The chi subunit of bacterial DNA polymerase III is an accessory component of the clamp loader. The site studied here is an exposed, partly aromatic surface formed by loops and neighbouring stretches of helix and strand.

Target sequence: MRADFYLLSRTLSETSLFVCQLLQKIYEKNFSIYVYVSSEEKAKTLDALLWTFDDTSFIPHAIHKNDATPSIPVTISHIPSTFKQQVLCNLTFEIPSFYENYERIVEVVSQEEEQRELARKKYQFYQKSNFELQTYSL

Starting minibinder, 86 residues: NEEEKEKLKEKLVKNMIKFFEFIISNPFSEEYEKRAIEAIAYKLKKRSKDIEPEILYYFIKVLRALERGDKAKAKEILEKIKEMLQ

The site comprised target Y27, W51 and F58, a nonpolar group of P60, I72 and P73, and a polar loop segment from D54 to S57. The binder faced it with its first two helices. All structures and binding effects described here were computed, and none was measured. Each mutant was made from, and compared with, the best binder so far, termed the incumbent.

### Mutant 1: positions 8, 18 and 35

Substituting L to T at position 8, K to N at position 18 and R to W at position 35 was predicted to diminish binding. In helix 1, T8 only grazed target T56, and N18 lost the lysine's packing against target Y27 and hydrogen bond to N30. Position 35, in helix 2, still met target W51. The shortened side chains were plausible causes, although neither was isolated.

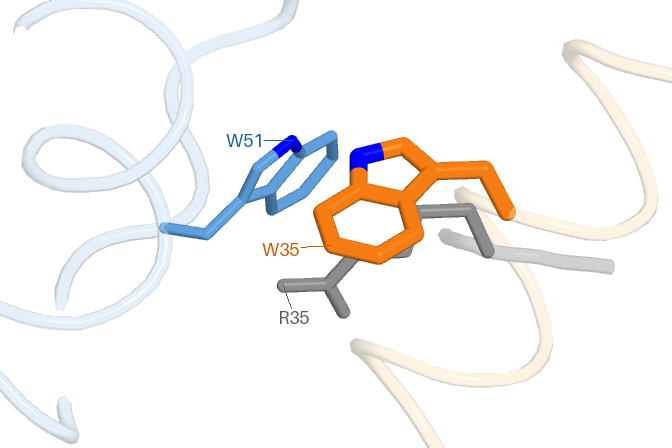
R to W at position 35 beside target W51, with the old side chain gray, the new one orange and the target blue. Dashes in these pictures mark polar contacts in a single prediction; a bond that most other predictions lack is treated as absent in the text.

### Mutant 2: position 32

The substitution Y to W at position 32 was predicted to boost binding greatly, and the mutant became the incumbent. Like tyrosine, this helix 2 tryptophan lay against target W51 and I72 and hydrogen-bonded to the H61 backbone, but it also reached P60. The larger ring probably covered more nonpolar surface while still supplying a hydrogen-bond donor.

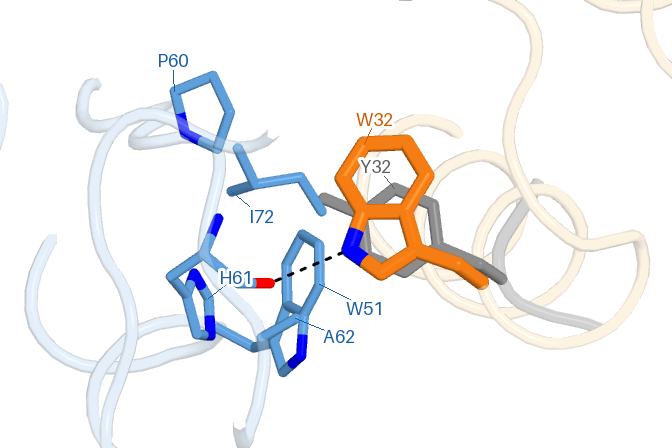
Y to W at position 32, with target W51, P60, H61 and I72.

### Mutant 3: positions 19, 40 and 52

Together, F to L at position 19, I to A at position 40 and E to D at position 52 were expected to hurt severely. In helix 1, L19 kept target F58 but lost W51 and P60, while A40 in helix 2 no longer reached F58. Binder loop position 52 had no stable contact in either form. Shrinking two side chains around target F58 may have left the interface underfilled.

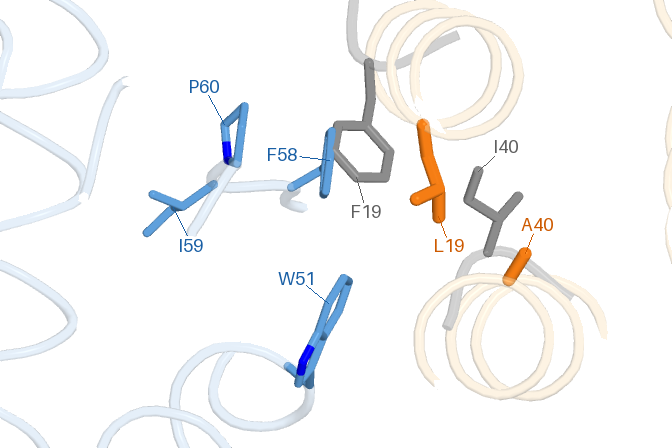
F to L at position 19 and I to A at position 40, with target W51, F58 and P60.

### Mutant 4: positions 11, 19 and 47

For K to E at position 11, F to E at position 19 and R to K at position 47, the predicted effect was strongly negative. The binder shifted on the site. Its E19 kept target F58 and hydrogen-bonded to Y27, but lost W51 and P60. Position 11 gave up its faint contacts, and position 47 its salt bridge to target D55. A carboxylate among nonpolar rings was probably costly, though its share was unresolved.

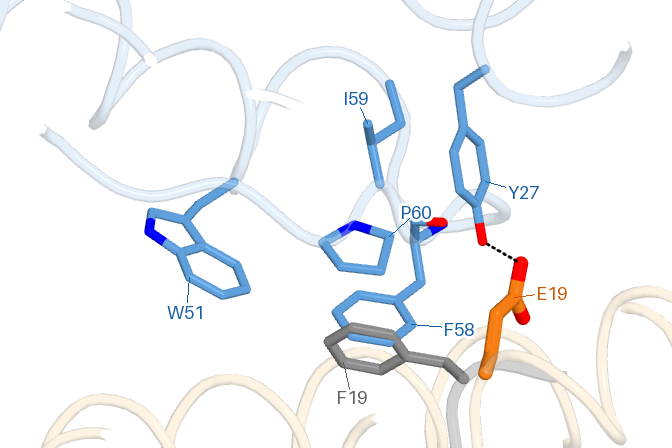
F to E at position 19, with target Y27, W51, F58 and P60.

### Mutant 5: position 47

Changing R to L at position 47 was predicted to be deleterious. This helix 2 residue still touched target D55 but could no longer form a salt bridge, and binder L8 and I40 lost their contacts. A nonpolar side chain was presumably a poor neighbour for the aspartate.

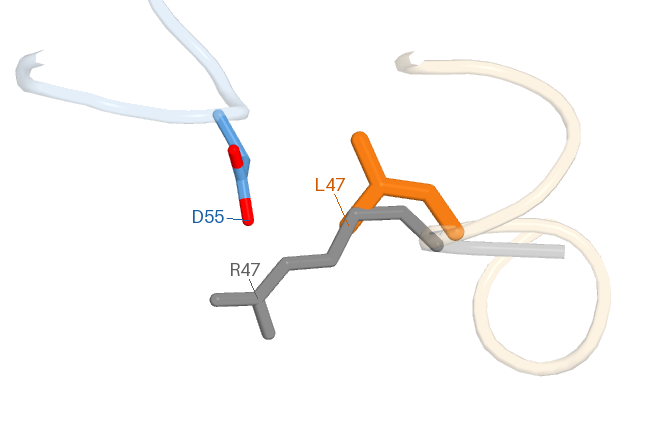
R to L at position 47, beside target D55.

### Mutant 6: position 43

The substitution K to L at position 43 was predicted to diminish binding sharply. From helix 2, the lysine had hydrogen-bonded to the backbone of target W51, D54 and S57. Leucine preserved the packing against target D55 and F58 but none of these bonds, suggesting that the ammonium group anchored the loop.

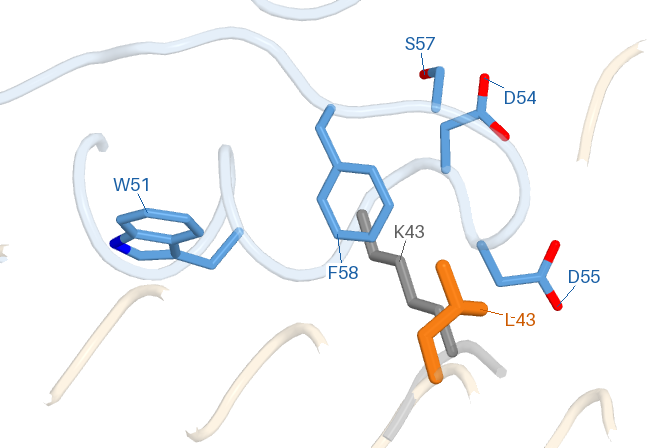
K to L at position 43, with target W51, D54, D55, S57 and F58.

### Mutant 7: positions 12, 22 and 35

Combining L to Y at position 12, F to M at position 22 and R to V at position 35 was expected to hurt greatly. Binder Y12 still met target T56 and F58, and V35 still met W51. In helix 1, M22 retained target P60 but lost P73, which made removal of the phenyl ring a candidate cause.

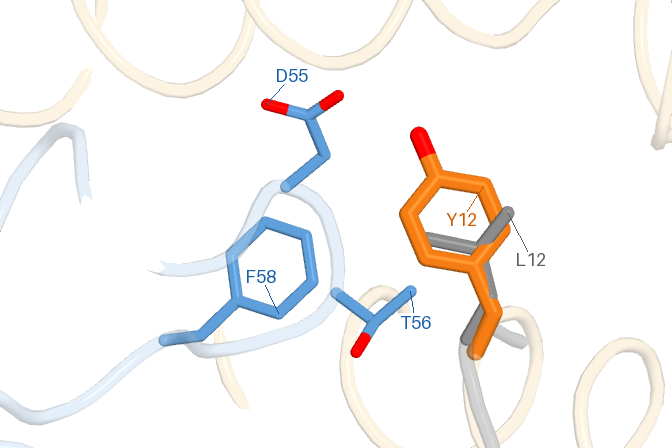
L to Y at position 12, with target D55, T56 and F58.

### Mutant 8: position 39

A change of A to V at position 39 was expected to help and was carried forward. Both residues rested against target W51 from helix 2. No new partner appeared, but valine's additional methyl groups may have filled the space beside the indole more closely.

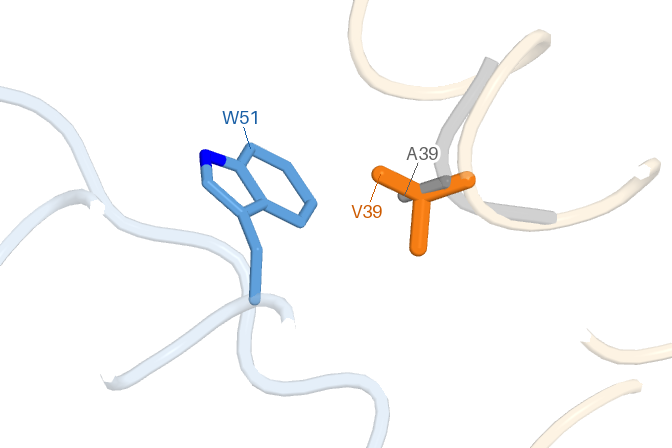
A to V at position 39, beside target W51.

### Mutant 9: positions 11, 12 and 35

The set K to N at position 11, L to Q at position 12 and R to N at position 35 was predicted to be highly deleterious. Binder N11 made no lasting contact, Q12 lost target F58, and N35 scarcely reached target W51. The hydrogen bond from binder N15 and the salt bridge from binder R47 also disappeared, leaving several possible causes.

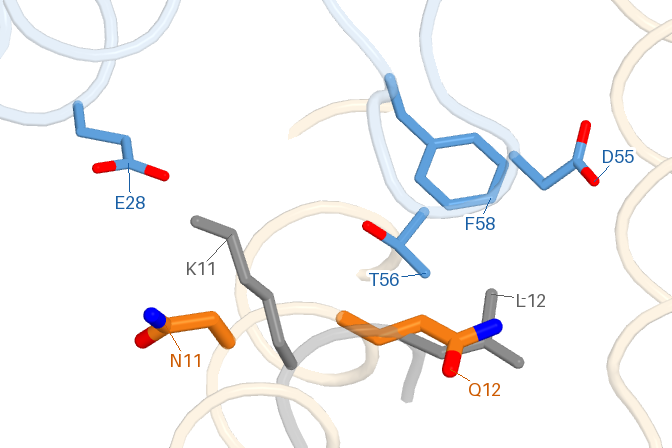
L to Q at position 12 and K to N at position 11, with target E28, T56 and F58.

### Mutant 10: position 12

Alone, L to Q at position 12 had a large negative predicted effect. Glutamine in helix 1 again kept target T56 and lost F58, and binder R47 again lost its salt bridge. This substitution could thus explain much of the preceding result, probably because a polar amide suited the phenyl ring less well than leucine did.

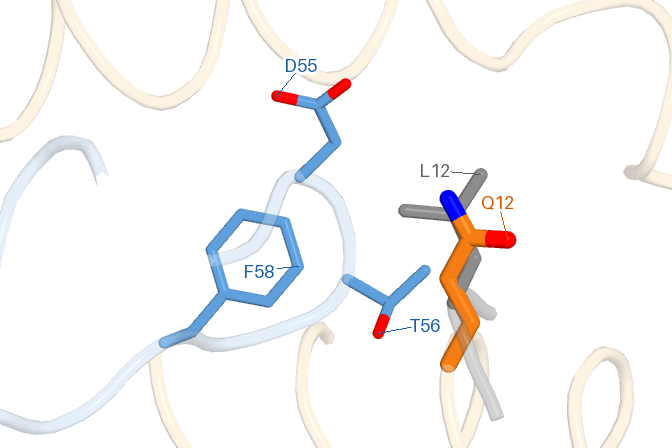
L to Q at position 12, with target D55, T56 and F58.

### Mutant 11: position 31

Substituting E to A at position 31 was predicted to be neutral, and the incumbent stood. Although adjacent to binder W32 in helix 2, neither side chain engaged the target consistently, which probably explained the tolerance.

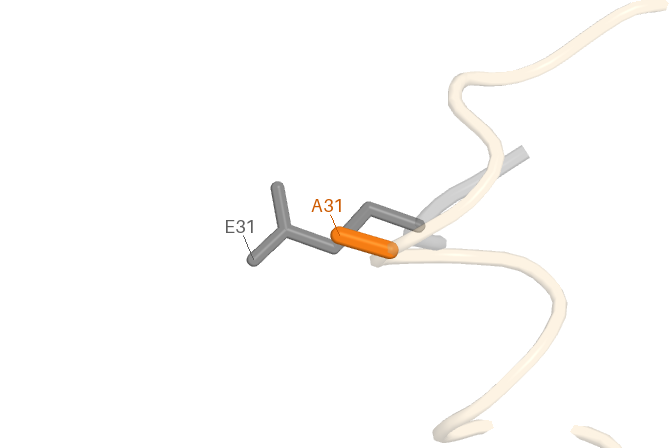
E to A at position 31, with no target residue near enough to draw.

### Mutant 12: positions 18, 19 and 50

Jointly, K to R at position 18, F to L at position 19 and D to L at position 50 were predicted to be beneficial, and all three entered the incumbent. Binder R18 kept the contacts with target Y27 and N30 and added a hydrogen bond to the Y27 backbone. Unlike in mutant 3, L19 retained target W51, F58 and P60, perhaps because binder I40 and V39 supported it. Binder L50, in helix 2, made no stable contact. The arginine's extra bond was a plausible but unisolated source of the gain.

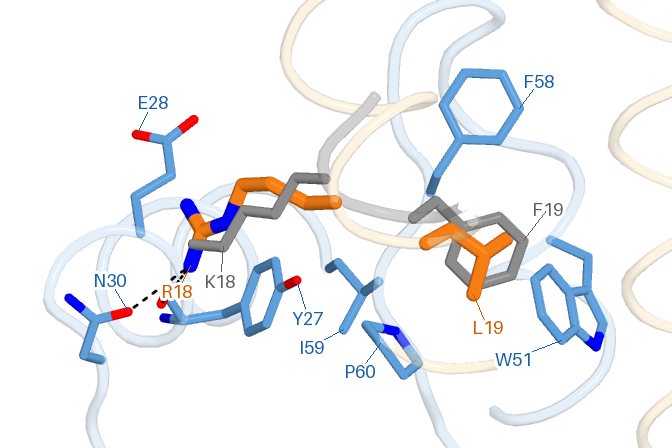
F to L at position 19 and K to R at position 18, with target Y27, N30, W51, F58 and P60.

### Mutant 13: positions 9, 15 and 47

Little change was predicted from K to R at position 9, N to G at position 15 and R to N at position 47, and none was retained. In helix 1, position 9 stayed uninvolved, while G15 lost the hydrogen bond to the target T56 backbone and only brushed F58. Binder N47 lacked the salt bridge to target D55. The contacts did not explain this tolerance, which suggested that mutant 5 reflected more than a lost charge.

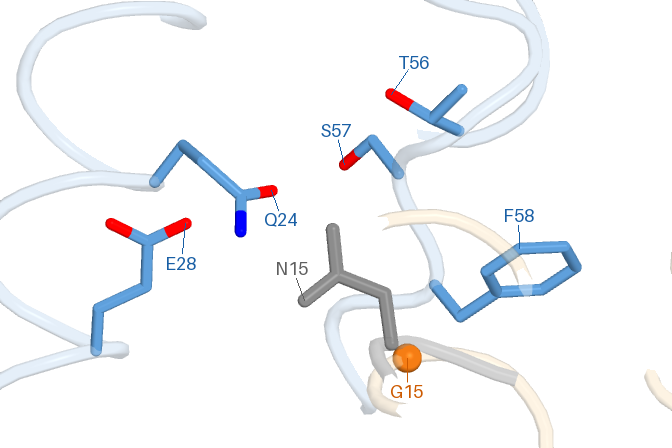
N to G at position 15, with target T56, S57 and F58.

### Mutant 14: position 28

The predicted effect of F to Y at position 28 was negligible, so phenylalanine remained. Either ring in this binder loop lay against target A62 and I72, and the added hydroxyl found no target partner.

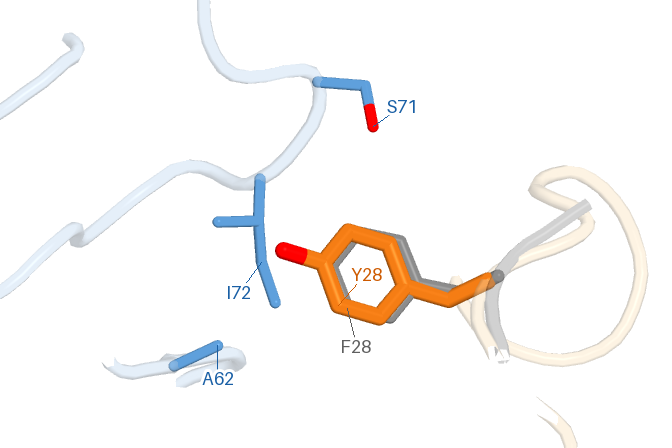
F to Y at position 28, with target A62, S71 and I72.

### Mutant 15: position 22

By itself, F to M at position 22 was predicted to diminish binding greatly. Methionine kept target P60 and P73 but lost I72, while binder R18 lost its backbone hydrogen bond and L19 its contact with target W51. As in mutant 7, the flexible chain apparently could not span the patch that the ring had covered.

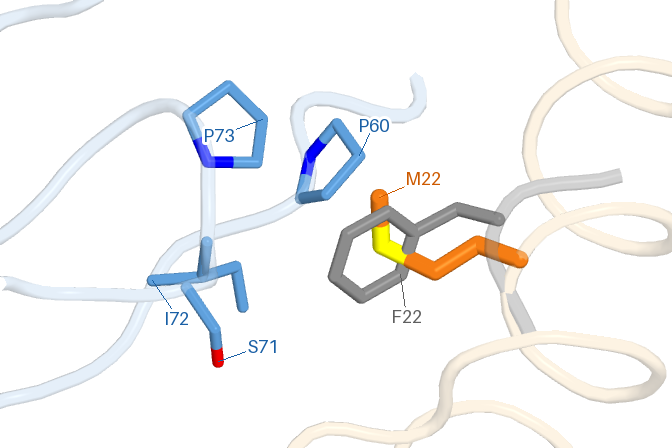
F to M at position 22, with target P60, I72 and P73.

### Mutant 16: position 35

Changing R to K at position 35 was expected neither to help nor to hurt, and arginine was kept. Both residues lay against target W51, probably because either long cationic side chain suited the indole.

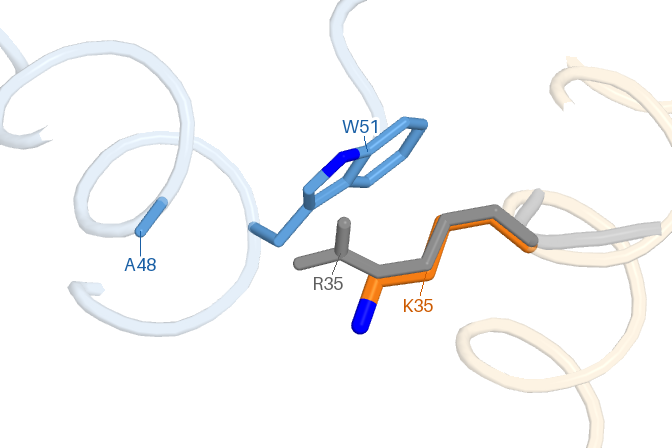
R to K at position 35, with target A48 and W51.

### The resulting design

Mutant 12 was the best design overall, with predicted binding far better than at the start and a confidently modelled interface. It carried K to R at position 18, F to L at position 19, Y to W at position 32, A to V at position 39 and D to L at position 50.

Final sequence: NEEEKEKLKEKLVKNMIRLFEFIISNPFSEEWEKRAIEVIAYKLKKRSKLIEPEILYYFIKVLRALERGDKAKAKEILEKIKEMLQ

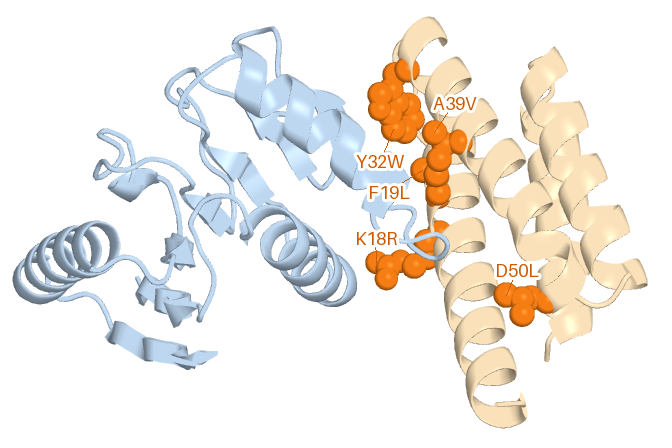
The final complex, with the target pale blue, the binder pale orange and side chains differing from the start as orange spheres.

The predictions favored close nonpolar coverage of this target: tryptophan at binder position 32 across target W51, P60 and I72, phenylalanine at 22 over P60, I72 and P73, valine at 39 against W51, and leucine at 12 against F58. Position 19 accommodated phenylalanine, or leucine in a design retaining I40. The clearest polar preference was lysine at 43, bonded to the target backbone. Arginine at 18 belonged to a favorable combination, and arginine at 47 was preferred to leucine, although its salt bridge appeared dispensable in one setting.

Binder position 28 accepted either aromatic residue tried, 35 either basic residue, and 31 alanine. The substitutions to avoid, by prediction, were glutamine at 12, methionine at 22 and leucine at 43 or 47, and, less certainly, an acidic residue at 19 or smaller side chains at 19 and 40 together.